# Side-chain swaps in a nanobody against UPF0235 protein GXO29_01150

An aspartate on a helix of the bacterial UPF0235 protein GXO29_01150 lies at the centre of the site that this nanobody covers. Structures are modelled throughout, and every verdict on whether binding rises, falls or holds comes from computation rather than measurement.

Target sequence: MRLLKVKVKPNSKRSKVVEEGDTLVVWVKAPAREGRANDELLDVLADYLNVPKSSLRIVRGMRSRSKIVSVG

Starting nanobody: QVQLQESGGGLVQAGGSLRLSCTTSGLTSSTRSISWFRQAPGEEREFVGAIGWYTDNTDYADSVKGRFTISRDNAKNTFYLQMNSLKTEDTAVYYCAAASQPRARSVSEIDYWGQGTQVTVSS

Predicted complex (target, then binder):
């Protein structure tokens, strides 16, 4: 199991991931509405990390733009 | 209806180059990657490479790394396989394929297949 520090930027025109130090900054197109940004976050991270979406879980910060995501 | 249509196949001399196209229509909202596979006569389909839906990160079989490149043109709903430094061993029917997993590498992960395009590399 691996833990990732993530900062989410909703309402973007494009999906994007940038590494800033030990944090992944992830732009998603979905609005910051219950569950939508979080679901797309996992899609974008799965793509970036080349892992199944089902291996990713938001373990901290479910309602925050600053999150911890587990891989594995 | 999901449709994947390959084009650009043909006969090319060893050392040459060829670009395949995969024009897509009707892909579902669950699509997460486009892959290229190939099948030589008497062999099983083998993975060539894949491109992820969101970040355009690519993955390639070891046998083609450095020679083949996948790209996309979103305006044309088209994915490309640029094949350089072709070898006789690259002779096969090439398929594009859509999957709900990022950069799907196995036949069992593929949801939809194209019809295939023949590439023949002569010495």
């Amino acid at each position: 199991m691996r833990l990732l520090k993530v900062k989410v930027k909703p309402n973007s025109k494009r999906s994007k991931v940038v590494e800033e130090g030990d944090t992944l900054v992830v732009w998603v197109k979905a609005p910051a509405r219950e569950g939508r940004a979080n679901d797309e976050l996992l899609d974008v991270l799965a793509d970036y990390l080349n892992v199944p979406k089902s291996s990713l879980r938001i373990v901290r910060g479910m309602r925050s733009r600053s999150k911890i995501v587990s891989v594995g | 209806q999901v449709q994947l249509q390959e084009s650009g196949g043909g006969l090319v001399q060893a050392g040459g180059s060829l670009r395949l196209s995969c024009t897509t229509s009707g892909l579902t909202s669950s699509t997460r990657s486009i892959s290229w596979f190939r099948q030589a006569p008497g062999e099983e389909r083998e993975f060539v490479g894949a491109i992820g839906w969101y970040t355009d990160n690519t993955d390639y079989a070891d046998s083609v790394k450095g020679r083949f490149t996948i790209s996309r043109d979103n305006a044309k709903n088209t994915f490309y396989l640029q094949m350089n430094s072709l070898k006789t061993e690259d002779t096969a029917v090439y398929y594009c394929a859509a999957a709900s997993q990022p950069r799907a590498r196995s036949v069992s992960e593929i949801d939809y297949w194209g019809q295939g395009t023949q590439v023949t590399v002569s010495s």

Numbering runs sequentially along each chain, without an antibody scheme. The central aspartate is the target's Asp47, which shares the helical part of the site with Asp43, Val44, Tyr48 and Lys53. Loops supply Ser15, Asn50, Val51 and Pro52.

In the starting nanobody, CDR2 residues Trp53, Tyr54 and Thr55 form backbone hydrogen bonds to Asp47, while Arg103 in CDR3 makes a salt bridge with it. Nanobody Pro102 rests against target Ala46. Arg32 in CDR1 pairs with Asp43 but also lies near the like charge of Lys53. All swaps are in the nanobody, and each variant is built on and compared with the running best.

## Y54V/R103L

Y54V/R103L gives a large predicted loss, and the complex cannot be modelled reliably. Tyr54 lies against the target's Ser15, Asp43, Val44 and Asp47, a patch probably too broad for valine. Leucine cannot reproduce the salt bridge from Arg103 to Asp47. Either swap could be responsible.

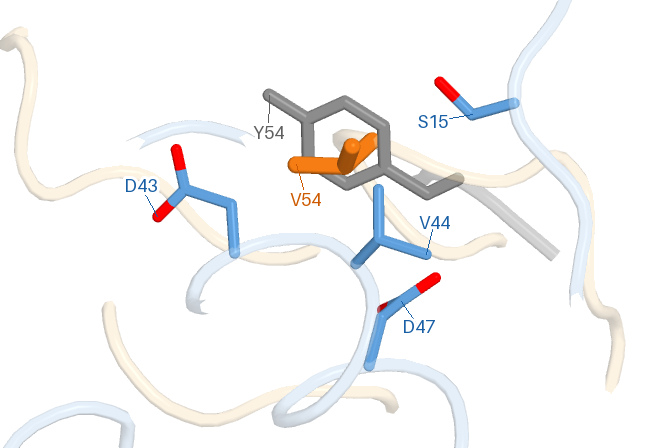
Y54V is shown with target Ser15, Asp43, Val44 and Asp47, with the old side chain in gray, the new one in orange and the target's residues in blue. The close-ups each come from a single predicted structure, whose polar contacts are dashed; the discussion ignores those that don't recur across predictions.

## R32E/R103E

The predicted effect of R32E/R103E is strongly negative, with no dependable binding position. Both arginines pair with target aspartates, so glutamates would likely turn attraction into repulsion. Any benefit from placing an acid near target Lys53 appears insufficient.

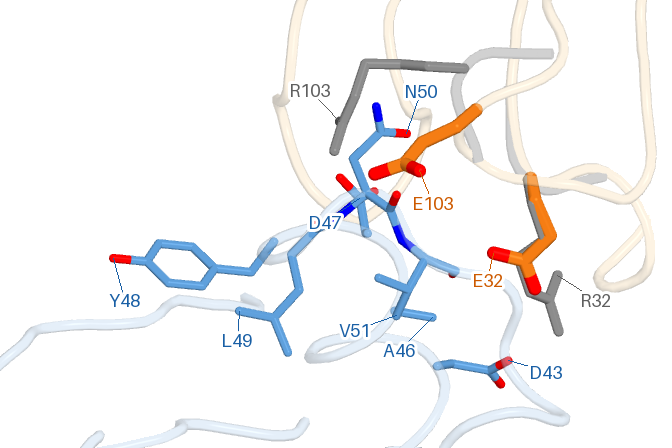
R32E/R103E is laid onto the earlier design's pose, near target Asp43, Asp47 and Asn50.

## T55N/R103T

With T55N/R103T the modelled interface deteriorates sharply, and the nanobody's placement becomes uncertain. Thr55 hydrogen-bonds to target Asp47 and nestles against Tyr48. Asparagine is also polar but has a different shape, while threonine at 103 lacks the reach and charge of arginine. Both swaps plausibly disturb the hold on Asp47.

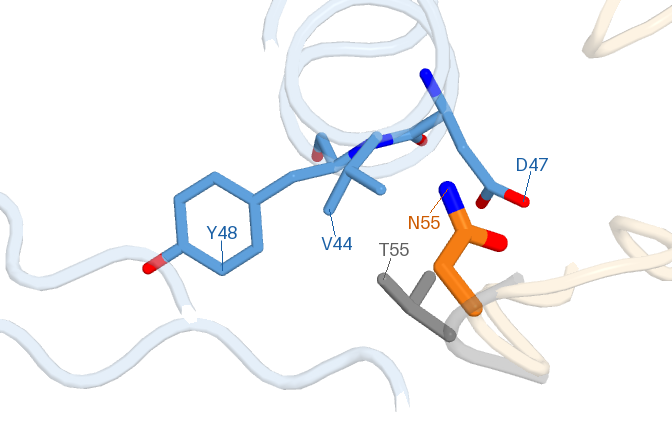
T55N is laid onto the earlier design's pose, beside target Val44, Asp47 and Tyr48.

## Y54F/Q101R

Y54F/Q101R brings a predicted gain and becomes the running best. Phe54 keeps the backbone hydrogen bond and still covers target Asp43, Val44 and Asp47, giving up only Ser15. The tyrosine hydroxyl therefore seems dispensable. In CDR3, Arg101 merely grazes target Pro52, as the glutamine did. These contacts do not explain the gain or show which swap supplies it.

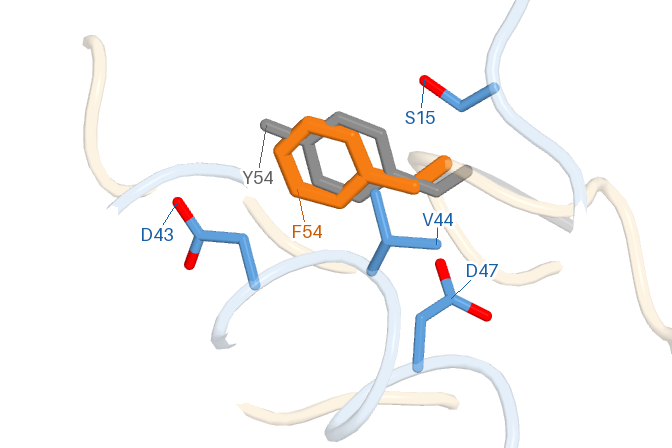
Y54F is shown with target Ser15, Asp43, Val44 and Asp47.

## A104S

A104S is predicted to be tolerated, with essentially no change. Neither alanine nor serine at this CDR3 position makes lasting contact with the target, so the added hydroxyl presumably finds no partner there. The running best retains Ala104.

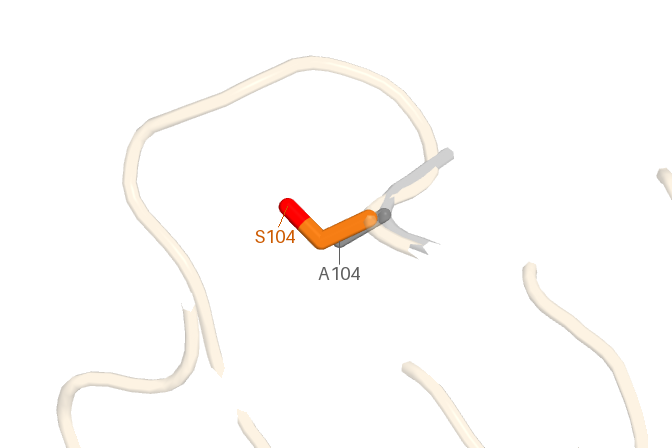
A104S is shown with no target residue close enough to be drawn.

## I110Y

The modelled interface improves with I110Y, which is carried forward. Neither side chain touches the target consistently, yet contacts change elsewhere in CDR3. Pro102 leaves the target's Ala46 and Asp47 for Asn50 and Val51, and Arg103 gains a backbone hydrogen bond to Asn50. The tyrosine may act indirectly, by altering how the loop sits.

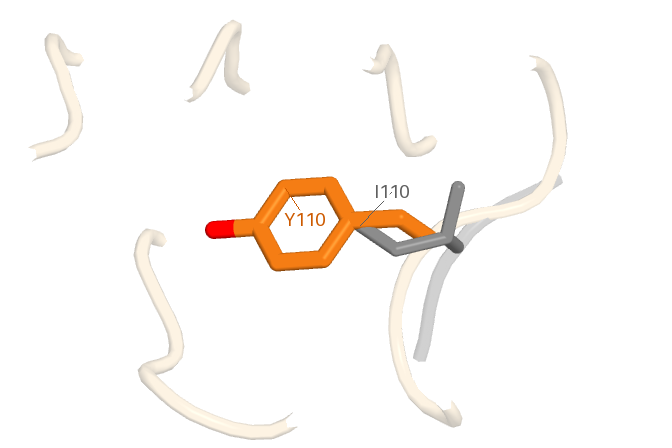
I110Y is shown with no target residue within drawing range.

## F54L/T55L

F54L/T55L is predicted to be very damaging. Leu54 meets the same target residues as the phenylalanine. Leu55 keeps its backbone bond and adds contact with target Ser15 and Val44, but loses the threonine's other hydrogen bond to Asp47. Nanobody Arg32 also ceases to crowd target Lys53. Added nonpolar contact and less repulsion apparently cannot offset the missing hydroxyl, the missing ring or both.

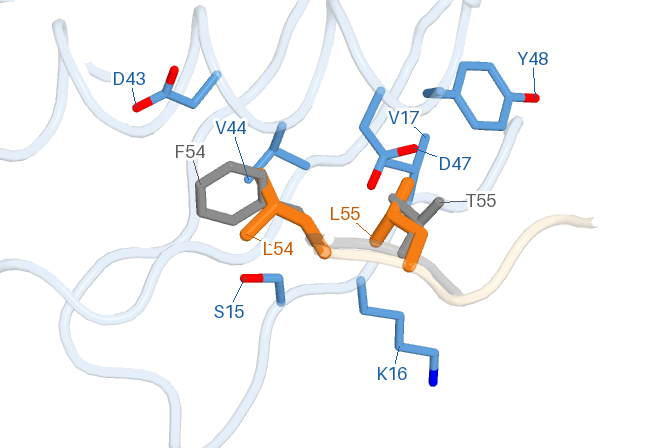
F54L/T55L is shown with target residues including Ser15, Asp43, Val44, Asp47 and Tyr48.

## G52S

A large predicted loss follows from G52S alone. Gly52 in CDR2 only brushes target Asp47, whereas serine presses against it. Nanobody Thr55 gains contact with target Val44 but loses a hydrogen bond to Asp47, and Arg103 loses both its salt bridge and its bond to that residue's backbone. Even a small side chain here seems to crowd the aspartate and displace its partners.

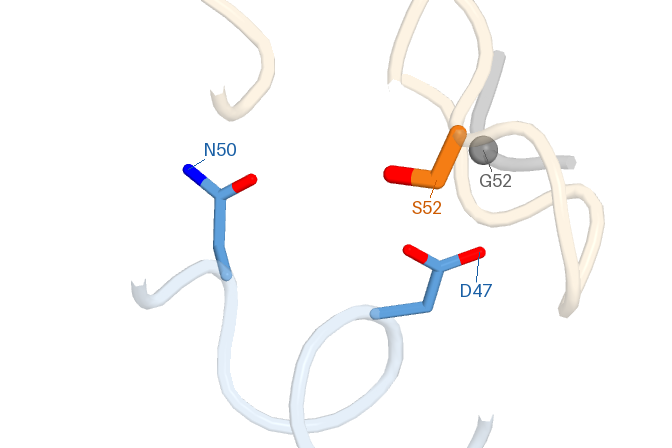
G52S is shown beside target Asp47 and Asn50.

## R32I/W53T

For R32I/W53T the predicted effect is heavily negative, and no trustworthy complex emerges. Isoleucine cannot form the salt bridge to target Asp43. Trp53 bonds to target Asp47 through its backbone, which threonine could also do, although the large ring may help shape CDR2. The two effects cannot be separated.

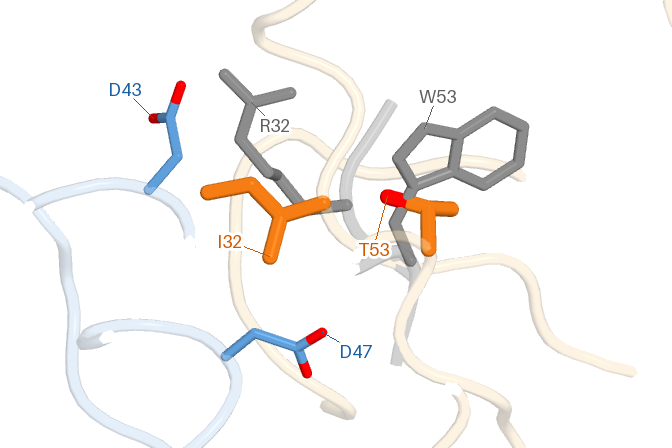
R32I/W53T is shown with target Asp43 and Asp47.

## F54E/R103L

The modelled interface deteriorates severely under F54E/R103L, leaving the binding position unresolved. Glutamate would put a negative charge where the ring lies against target Asp43 and Asp47. Leucine removes the charge that pairs with Asp47 and offers no polar side-chain group to target Asn50.

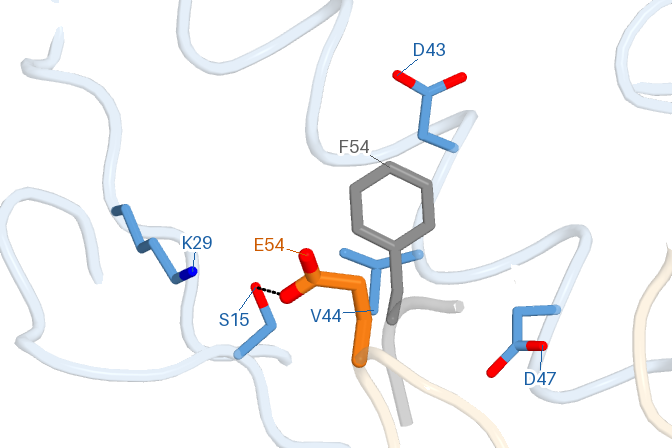
F54E is shown with target Ser15, Lys29, Asp43, Val44 and Asp47.

## W53N/R103N

W53N/R103N is predicted to be highly damaging, and the nanobody finds no convincing placement. Both replaced residues bond to target Asp47. Asparagine can donate hydrogen bonds, but it is short and neutral, so polarity alone may be a poor substitute for Arg103. Losing the bulk of Trp53 could also contribute.

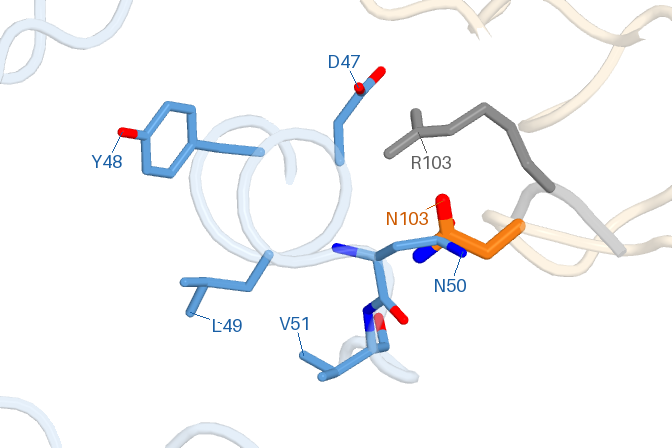
R103N is laid onto the earlier design's pose, near target Asp47, Tyr48 and Asn50.

## G52L/F54I

G52L/F54I produces a steep predicted loss without a reliable model of the complex. Leucine demands more room beside target Asp47 than serine did, consistent with crowding at position 52. Isoleucine also replaces the flat ring over target Asp43 and Val44 with a branched chain, at an unknown separate cost.

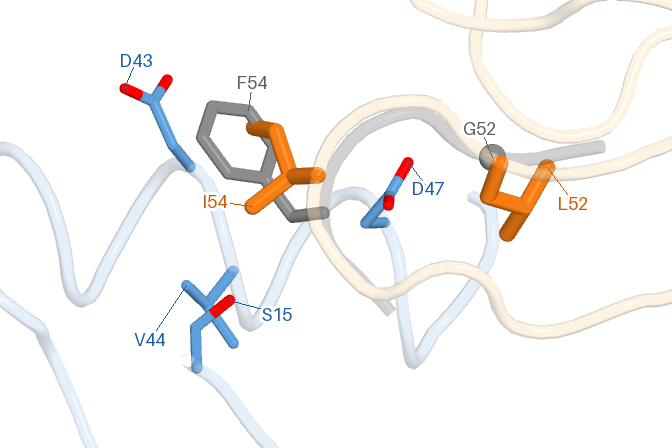
G52L/F54I is shown with target Ser15, Asp43, Val44 and Asp47.

## R103F/A104G

With R103F/A104G the predicted effect is again strongly negative, and the docking is uncertain. Phenylalanine offers bulk but cannot make a salt bridge to target Asp47. Ala104 has no steady contact to lose, which makes the arginine the likelier cause, though glycine could also loosen CDR3.

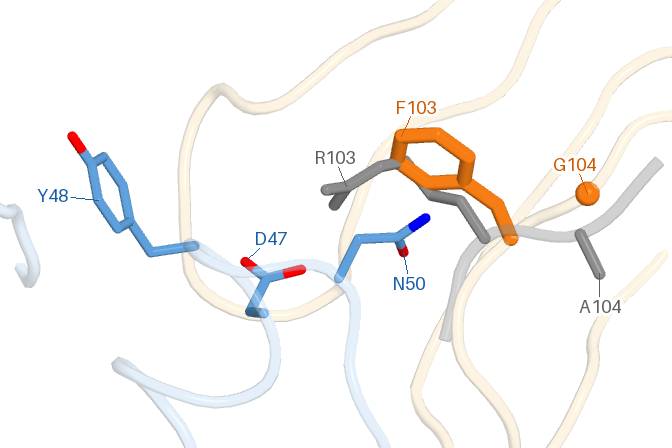
R103F/A104G is shown with target Asp47, Tyr48 and Asn50.

## R32H/F54W

A major predicted loss accompanies R32H/F54W, for which no arrangement is well supported. Histidine is shorter than arginine and mostly uncharged at neutral pH, making it a doubtful partner for target Asp43. Tryptophan preserves aromatic character but may be too large for the space over target Val44.

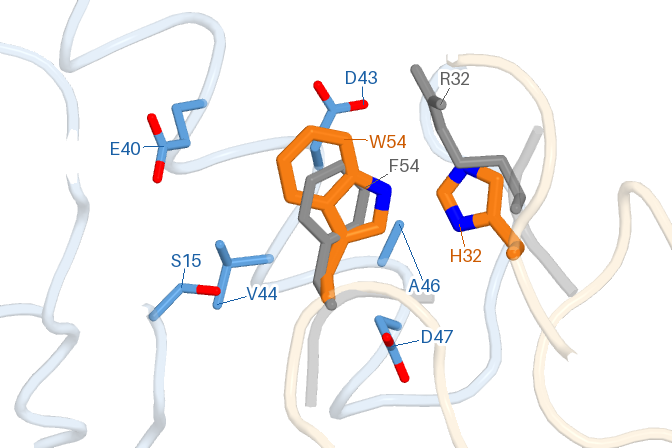
R32H/F54W is shown with target residues including Ser15, Asp43, Val44 and Asp47.

## R32D/T55N

R32D/T55N makes the modelled interface deteriorate drastically, with no settled binding position. Aspartate would face the like charge of target Asp43, and asparagine may not match the fit of Thr55 against target Asp47 and Tyr48. As before, T55N accompanies the loss of an arginine, so its own effect stays unclear.

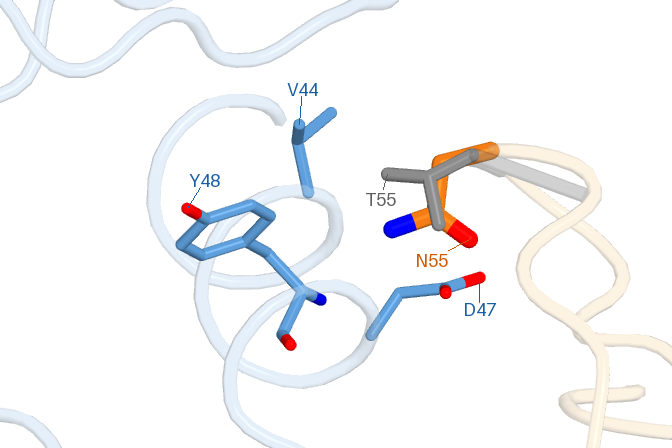
T55N is shown on the earlier design's pose, with target Val44, Asp47 and Tyr48.

## D56E/A99S

D56E/A99S is predicted to be advantageous, and both swaps join the running best. In CDR2, the longer Glu56 just reaches target Asp47, whereas Asp56 had no steady contact. Position 99 in CDR3 remains out of lasting contact, while nanobody Pro102 adds packing against target Pro52. A subtle loop adjustment is plausible, but neither swap can be credited alone.

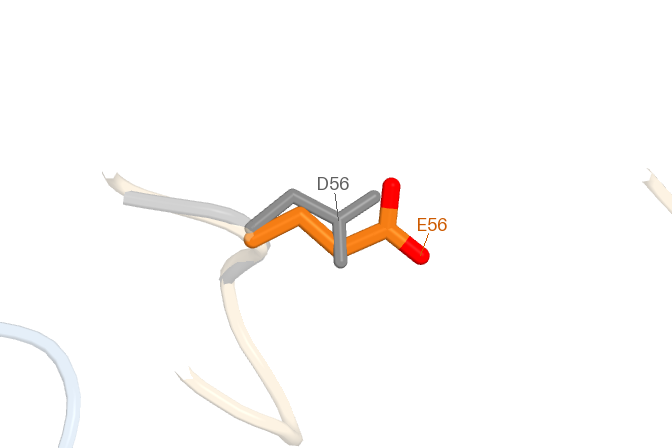
D56E is shown with no target residue near enough to be drawn.

## The resulting design

The best design overall carries Y54F/D56E/A99S/Q101R/I110Y. It shows a large predicted gain over the start, and its interface is modelled with confidence.

Final nanobody: QVQLQESGGGLVQAGGSLRLSCTTSGLTSSTRSISWFRQAPGEEREFVGAIGWFTENTDYADSVKGRFTISRDNAKNTFYLQMNSLKTEDTAVYYCAASSRPRARSVSEYDYWGQGTQVTVSS

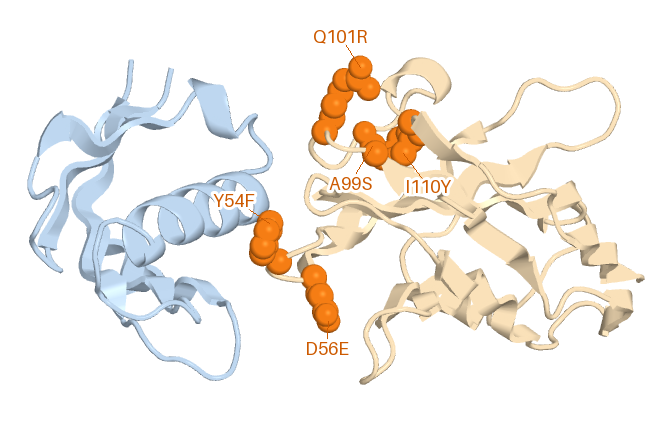
The whole final complex is shown with the target in pale blue, the nanobody in pale orange and the side chains that differ from the start as orange spheres.

## What this target wants from a binder

The predictions favor a binder organised around target Asp47, with backbone hydrogen bonds from nanobody residues 53 to 55, a small hydroxyl-bearing threonine at 55 and a long, positive arginine at 103. Glycine at 52 appears to leave room for this network. Arg32 supplies the counter-charge for target Asp43, and Trp53 is best retained. A single aromatic ring at 54 suits the surface of Asp43, Val44 and Asp47, while nanobody Pro102 covers the target loop from Asn50 to Pro52.

The predictions disfavor a side chain at 52, replacing either interface arginine, acids at 32, 54 or 103, and aliphatic residues in place of Phe54 and Thr55. Only the first is isolated by a single swap; the rest are inferred from pairs. The modelled gains come from variants that preserve the bonds to Asp43 and Asp47 and adjust their surroundings, including a tyrosine at 110 that has no steady contact with the target.